# Shaping a nanobody against the strands of SecB

A lysine on one of the target's strands met an aspartate from the starting nanobody, forming a charged pair close to hydrophobic contacts. The target was SecB, a protein-export chaperone from Sphingobacteriaceae.

Target sequence: MQSASFQLRDYQFIKVDLNNSSIKNNDINISFDVAGIYFPQKNNYELTFKSSARSEGEEMSFISVTCLANFSFDNVGSLEEIPDYFYQNAIAIVFPYLRAFISLITTQANVRPVILPTLNLSQLTTPLKGNTTTQSN

Starting nanobody: QVQLQESGGGLVQAGGSLRLSCVASGRISDDNRMVWFRQAPGKERKFVAAIIVDVTFYAESVKGRFTISRDNAKNTVHLQMNSLKPEDTAVYYCHSYDFDRSENYWGKGTQVTVSS

Here is the predicted structure of the unmutated complex.
Amino acid sequence: MQSASFQLRDYQFIKVDLNNSSIKNNDINISFDVAGIYFPQKNNYELTFKSSARSEGEEMSFISVTCLANFSFDNVGSLEEIPDYFYQNAIAIVFPYLRAFISLITTQANVRPVILPTLNLSQLTTPLKGNTTTQSN
Amino acid sequence: QVQLQESGGGLVQAGGSLRLSCVASGRISDDNRMVWFRQAPGKERKFVAAIIVDVTFYAESVKGRFTISRDNAKNTVHLQMNSLKPEDTAVYYCHSYDFDRSENYWGKGTQVTVSS
Repeated sequence: MQSASFQLRDYQFIKVDLNNSSIKNNDINISFDVAGIYFPQKNNYELTFKSSARSEGEEMSFISVTCLANFSFDNVGSLEEIPDYFYQNAIAIVFPYLRAFISLITTQANVRPVILPTLNLSQLTTPLKGNTTTQSN
Repeated sequence: QVQLQESGGGLVQAGGSLRLSCVASGRISDDNRMVWFRQAPGKERKFVAAIIVDVTFYAESVKGRFTISRDNAKNTVHLQMNSLKPEDTAVYYCHSYDFDRSENYWGKGTQVTVSS
């Protein structure tokens, strides 16, 4: 009897916004957003992972990056069978790519480098699970 | 505060087509997920389609028949529904989650009725 397993199949950065005119001060707020869609018929999962940075007090981000990542499951047949550790691990697998990409963009654009902080990934697990939609239920 | 409003529902014969629209009344970034759900009487609300930026996702029961699209200039998301079947009869709801405000937005729904 095999436990559930999963694998990252692909990821893509689908949107990058950089707006230098929105940089207003040295104090920067960084936010993370996660959501997902589970497809039981194909037994895959689409993770949306977005990170943004804005100057303190500003509504508009001066950078945001949105990543879509596709995972496949073995031995999972429904949303309820997705193990809780998947949500944390999916975030942990994608986070380094997002961190590296934001750093590359801000450095190459010759703006203040944005380096995403060490993330307590468990803080995103509950929002991801709660923001997961399934194709047929 | 953002409000979502659906339109374009109605009565249509099986095999026909309808185009639903969802208009947002406030700022929504296009990488916030816009989702169509539907709910038949006495049933749970079910996922139909989603769009994030230009990437689309569909429930298997509607794939090939329905198309979700976005018009950012008009702050509108559309659901083109072709080859309609009686089992597509439901109230269709537009939904978005605004990450910046941690708020869910739901429209009031638009009725779609497909007669045989």

Nothing was tested at the bench: all structures and binding effects here were computed. Numbering runs sequentially along each chain rather than following an antibody scheme.

That lysine was the target's K50. At the outset, the binder's CDR1 lay against it and K15, CDR2 covered a patch around I14, F39 and L68, and CDR3 rested on the strand from D33 to A35. Each candidate was built from the best design so far, the parent, and compared with it.

## The CDR1 and CDR2 loops

We began with D31E and Y58A. The binder's D31 formed the salt bridge with K50, packed on K15 and hydrogen-bonded to T66, while Y58, in CDR2, only brushed the target's F39 and Q135. When these swaps were introduced, the predicted complex was far weaker, with no reliable placement. Glutamate keeps the charge but may have been too long for the site, although losing the tyrosine ring could also have been responsible.

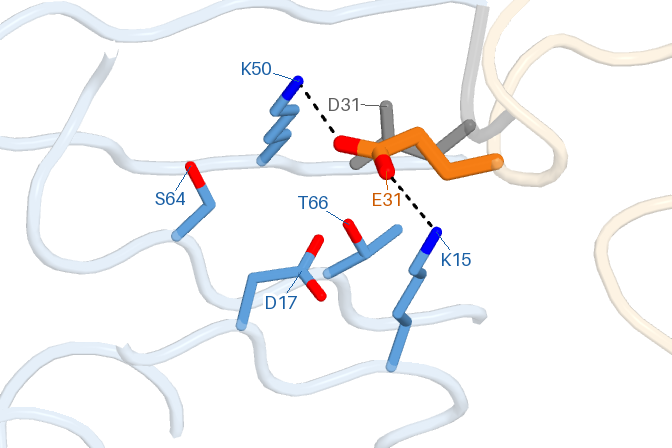
D31E near the target's K15, K50 and T66, with the old side chain gray, the new one orange and target residues blue. Only one of the repeated predictions is pictured each time, with dashes for its possible hydrogen bonds; the text counts only contacts that most of the models share.

Next came R33Q and F57H. The binder's R33 hydrogen-bonded to the target backbone at G36 and N131, and F57 lay against I37, F39, E46 and L68. Predicted affinity improved greatly, and this candidate became the parent. Q33 packed on the target's I37, while H57 stayed against F39 and added a hydrogen bond to E46, something phenylalanine cannot offer. The binder's Y58 and Y97 gained hydrogen bonds too, so the whole interface may have seated better.

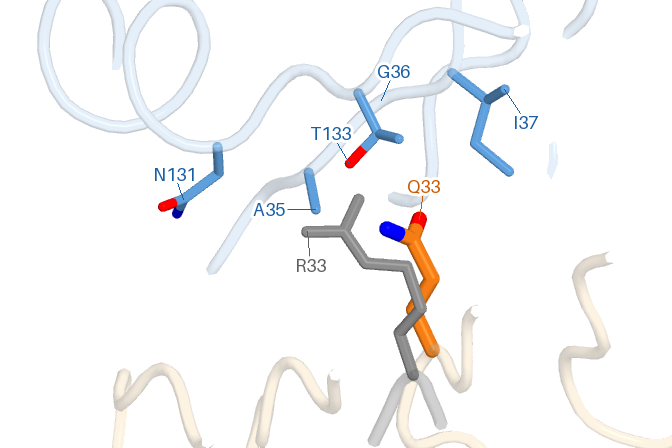
R33Q beside the target's G36, I37 and N131.

## CDR3 and its flanking contacts

Y58I was paired with Y97N. The binder's Y58 now made a backbone hydrogen bond to Q135, and Y97, in CDR3, packed on the target's D33, A35 and N131, hydrogen-bonding to D33 and N131. The effect on predicted binding was neutral, and the parent stayed. I58 made no lasting contact, N97 merely grazed A35, and the binder's D100 lost its salt bridge with K50. Apparently these contacts were dispensable, or offset by new packing of framework F47 on the target's F39.

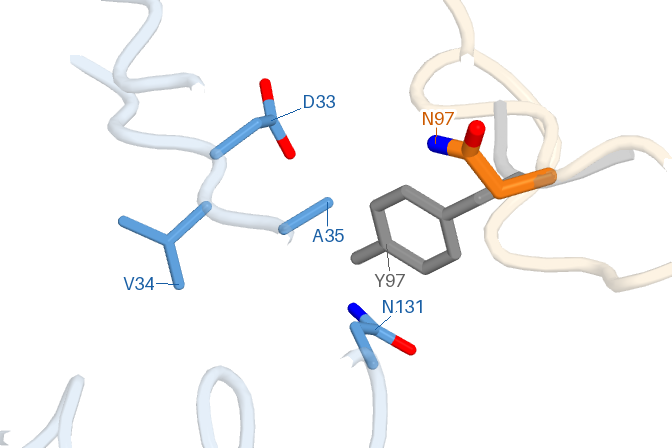
Y97N by the target's D33, A35 and N131.

Another candidate combined Y97N with H57F, removing the same tyrosine along with the histidine that bonded to E46. Benchmarked against the parent, it ranked about equally for predicted binding and was set aside. F57 regained the target's L68, and the binder's Q33 found a hydrogen bond to T48. Either ring seemed acceptable at 57, hinting that R33Q mattered more in the earlier gain, though it was never tried alone.

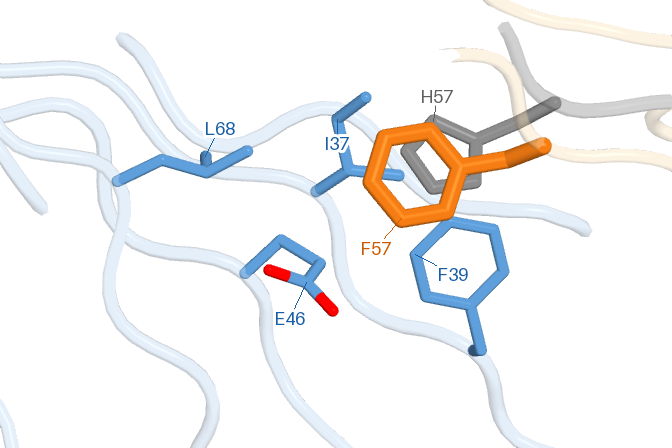
H57F among the target's I37, F39, E46 and L68.

Then came D30A and F99D. In CDR1, D30 formed a salt bridge with the target's K15; in CDR3, F99 spread across the target's D33, V34, A35, T48 and K50. With the binder carrying both swaps, predicted affinity fell steeply, and no dependable pose emerged. Removing a charge pair and putting a carboxylate near the target's D33 could each have done harm.

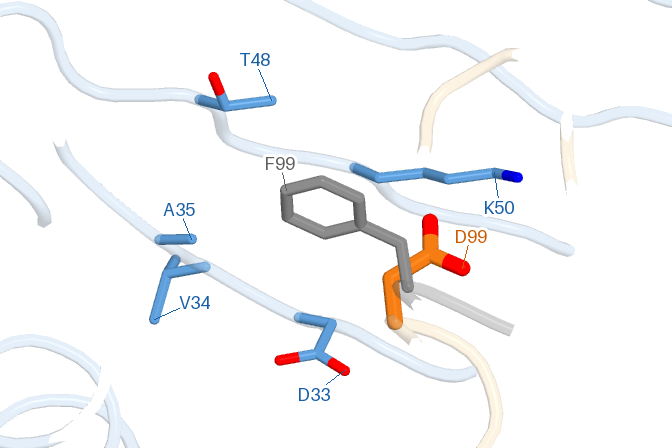
F99D laid onto the parent's pose, by the target's D33, V34, A35, T48 and K50.

## Beneath the loops

V35F and A50P changed residues with little direct role: the binder's V35 had no stable target contact, and its A50 skimmed the target's I37. Once they were introduced, the modelled complex was much weaker. The nanobody docked differently, with F35 against the target's R112 and P113. A bulky ring and a backbone-restricting proline may have distorted the surface supporting the loops.

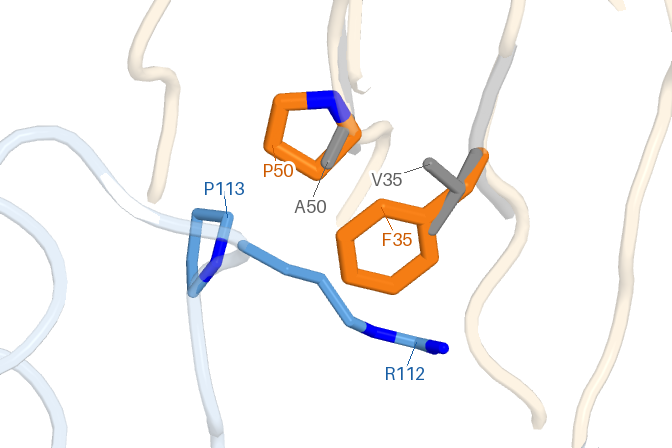
V35F and A50P near the target's R112 and P113, with the old binder laid onto the new pose.

## Around F99 and the CDR2 edge

F99R, on its own, replaced the binder's ring that lay across the target's D33 to A35, T48 and K50. Predicted affinity was sharply diminished, and the binder found no convincing position. Arginine might have paired with D33, but it would also bring positive charge near K50. The site likely needed a broad, uncharged face.

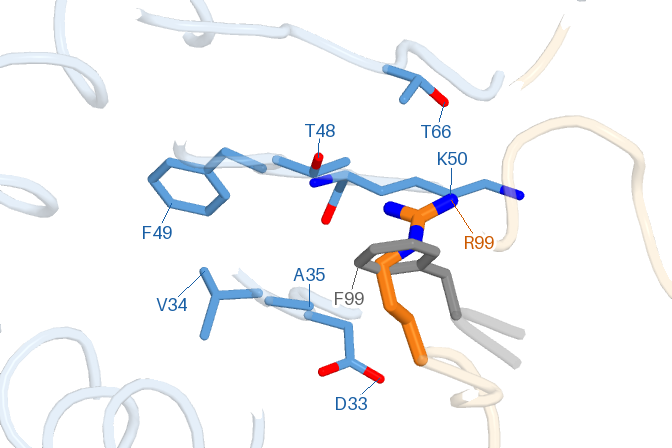
F99R laid onto the parent's pose, near the target's D33, A35, T48 and K50.

A59S altered a CDR2 alanine in glancing contact with the target's Q135 and N137. Its computed effect on binding was neutral, so it was not kept. Serine still only brushed Q135, suggesting that this edge had room for a hydroxyl but no use for one.

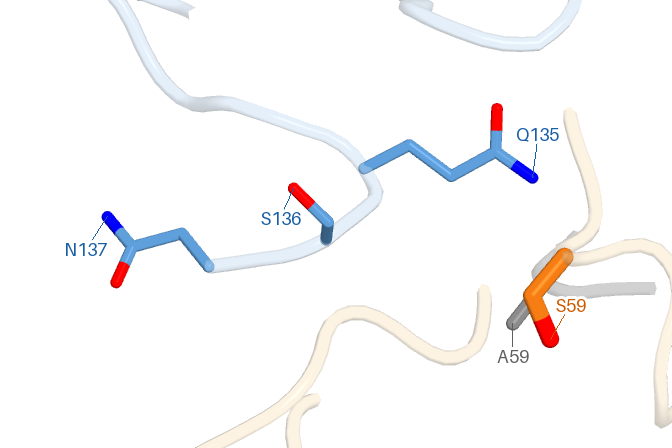
A59S beside the target's Q135, S136 and N137.

D31G and F99I changed both the binder's aspartate paired with K50 and the ring packed against that same lysine. Set against the parent, this candidate ranked lower for predicted binding. The pose shifted: G31 grazed the target's D33 and N131, I99 moved onto P127, and the binder's D30 left K15 for K50. The original pair probably helped hold the loops in register.

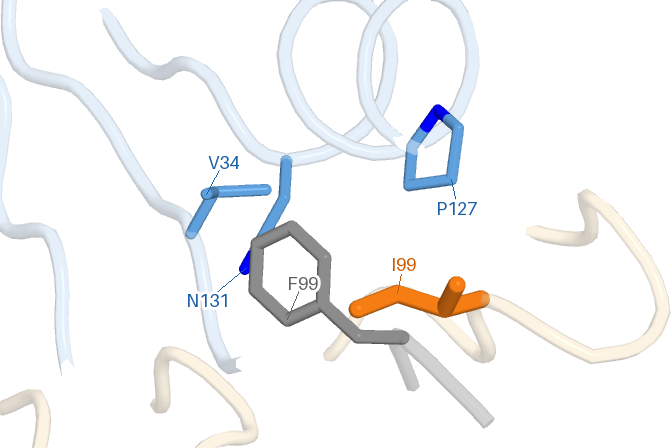
F99I with the target's V34, P127 and N131, the old binder laid onto the new pose.

## Facing the strand from D33 to I37

Q33N came with S102N. The binder's Q33 packed on the target's I37, and S102, in CDR3, hydrogen-bonded to the target's D33. Given these swaps, the binder's expected affinity dropped a long way, leaving no trustworthy pose. Asparagine keeps the amide but is a carbon shorter, so it may have fallen short of I37; crowding at 102 was also possible.

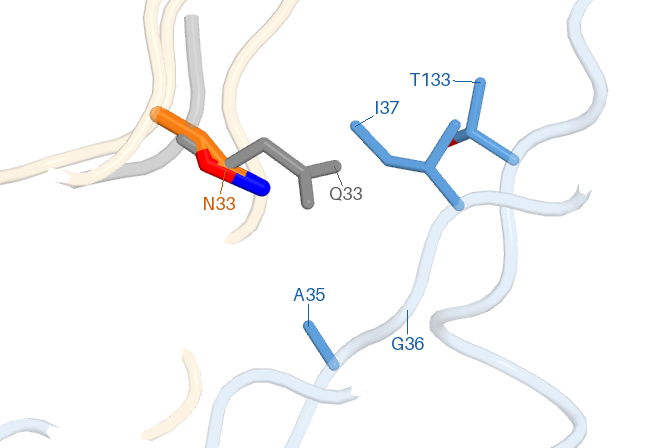
Q33N laid onto the parent's pose, by the target's A35, G36 and I37.

Q33K and Y97L exchanged the binder's glutamine on I37 and its tyrosine bonded to the target's D33 and N131. When both went in, the predicted complex was far weaker. Yet K33 kept I37 and hydrogen-bonded to T133 and the backbone of G36 and N131, partly echoing the original arginine. L97 held only N131, and the binder's I52 lost I14 and T48. The new bonds may not have repaid the cost of burying a charge and loosening that packing.

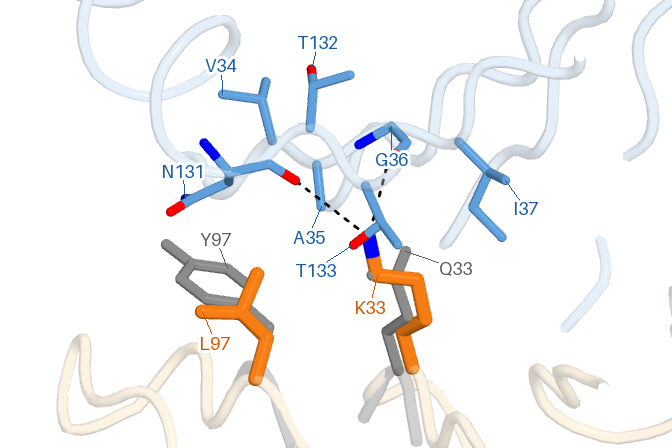
Q33K and Y97L near the target's G36, I37, N131 and T133.

Y58L and Y97P replaced the binder's tyrosines that contacted Q135 and the target's D33, A35 and N131. Affinity was predicted to diminish relative to the parent. L58 skimmed Q135, P97 retained only N131, and the binder's D100 and S102 lost their polar partners. Since asparagine had been tolerated at 97 with fewer contacts, proline may have bent CDR3 unfavorably, though the leucine could have contributed.

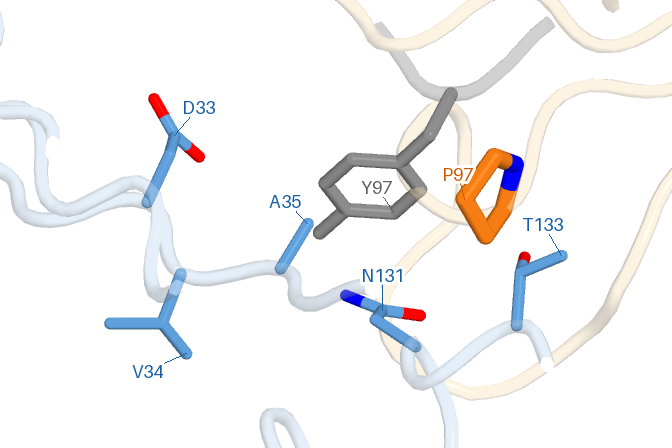
Y97P beside the target's D33, A35 and N131.

Y58F with Y97N revisited those two tyrosines, one bonded through its backbone to Q135, the other to the target's D33 and N131. The predicted effect on binding was neutral, and the parent remained. F58 had no persistent contact, and N97 barely reached the target's A35. Neither tyrosine hydroxyl appeared essential.

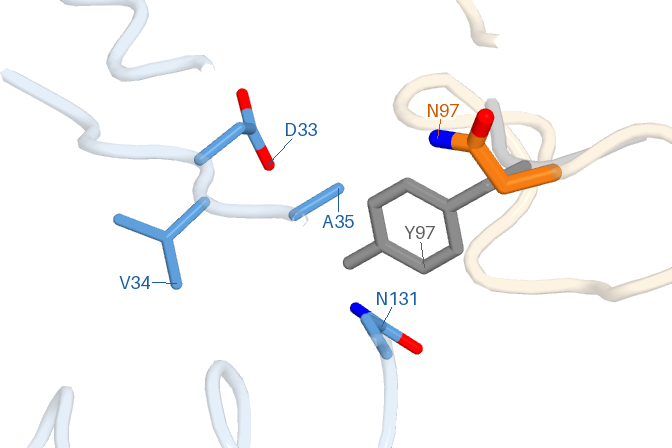
Y97N near the target's D33, V34, A35 and N131.

D30G and Y97W removed the binder's salt bridge to K15 and enlarged the ring lying on the target's D33, A35 and N131. Compared with the parent, this candidate ranked far lower for predicted binding and had no credible pose. Tryptophan may have been too bulky, but both candidates lacking D30 had now lost their pose, which also cast suspicion on the missing charge.

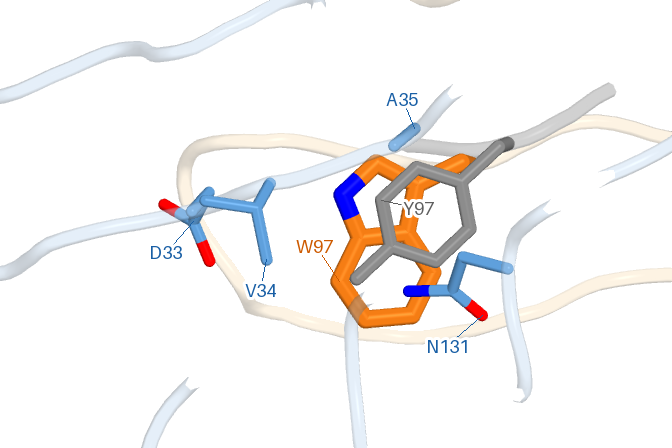
Y97W by the target's D33, A35 and N131.

Q33S alone shortened the binder's side chain that rested on the target's I37. With serine there, modelled affinity fell heavily. S33 made no sustained contact, and the binder's Y58 lost its backbone bond to Q135. This isolated swap suggested that the position needed reach, while the arginine and lysine designs hinted that it should also be uncharged.

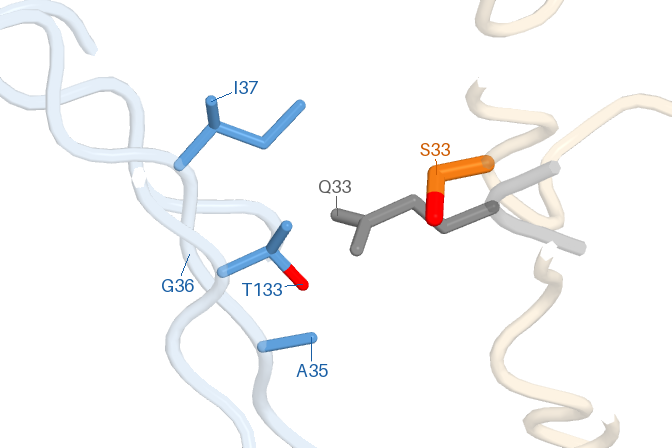
Q33S beside the target's A35, G36 and I37.

## The CDR2 turn and the base of CDR3

D54Y changed a binder aspartate in CDR2 that had no regular contact with the target. When it was introduced, the predicted complex was tighter, and this candidate became the parent. Y54 packed on the target's I14 and hydrogen-bonded to Q12. Tyrosine probably suited this spot because its ring could cover a hydrophobic side chain while its hydroxyl could reach a polar neighbor.

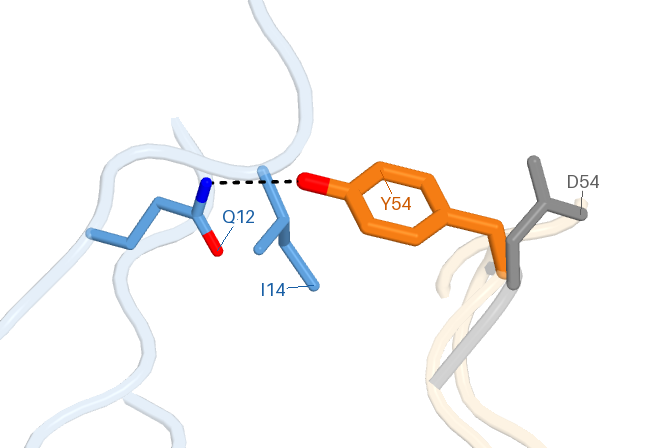
D54Y with the target's Q12 and I14.

T56I and Y97R followed. The binder's T56, in CDR2, made no steady contact, while Y97 still lay on the target's D33, A35 and N131. Predicted affinity improved over the parent, and both swaps were kept. R97 formed a salt bridge with D33 and hydrogen-bonded to N131. The binder's N104 also bonded to N131, while S102 let go of D33. I56 remained out of contact, making the new charge pair the likelier explanation, although the swaps were not separated.

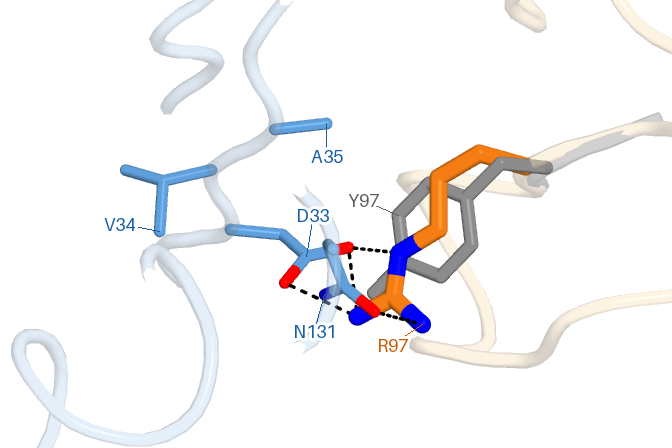
Y97R by the target's D33, A35 and N131.

## What this target wants

That candidate was the best overall. It carried R33Q, D54Y, T56I, F57H and Y97R, had a confidently modelled interface, and was predicted to bind far better than the start.

Final nanobody: QVQLQESGGGLVQAGGSLRLSCVASGRISDDNQMVWFRQAPGKERKFVAAIIVYVIHYAESVKGRFTISRDNAKNTVHLQMNSLKPEDTAVYYCHSRDFDRSENYWGKGTQVTVSS

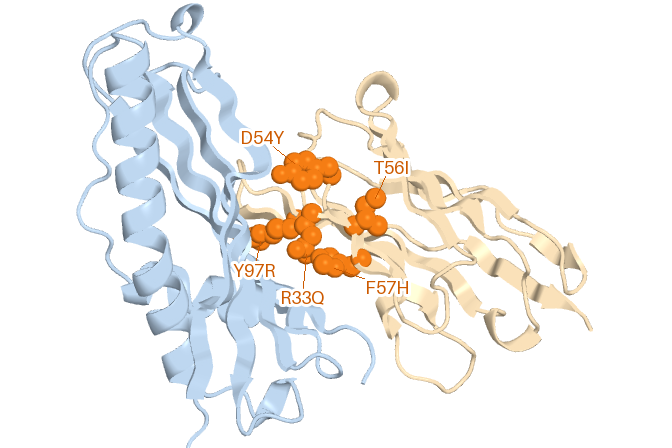
The whole final complex, with the target pale blue, the binder pale orange and the side chains that differ from the start as orange spheres.

The predictions favored aspartates at binder positions 30 and 31, facing the target's K15 and K50, though these were changed only alongside other swaps. Single swaps gave firmer support to phenylalanine at 99, lying across the target's strands, and glutamine at 33, reaching I37.

In CDR2, they favored tyrosine at 54 against the target's Q12 and I14, next to the hydrophobic contacts of the binder's I52, V53 and V55. Either histidine or phenylalanine served at 57 against F39 and E46. Position 97 tolerated asparagine, but the best design had arginine there, paired with the target's D33. Positions 58 and 59 accepted some variation without gain.

The predictions argued against charge at binder position 99, short or positive side chains at 33, and giving up the CDR1 aspartates. With less certainty, they also discouraged leucine, proline or tryptophan at 97, and combining bulk at 35 with proline at 50 beneath the loops.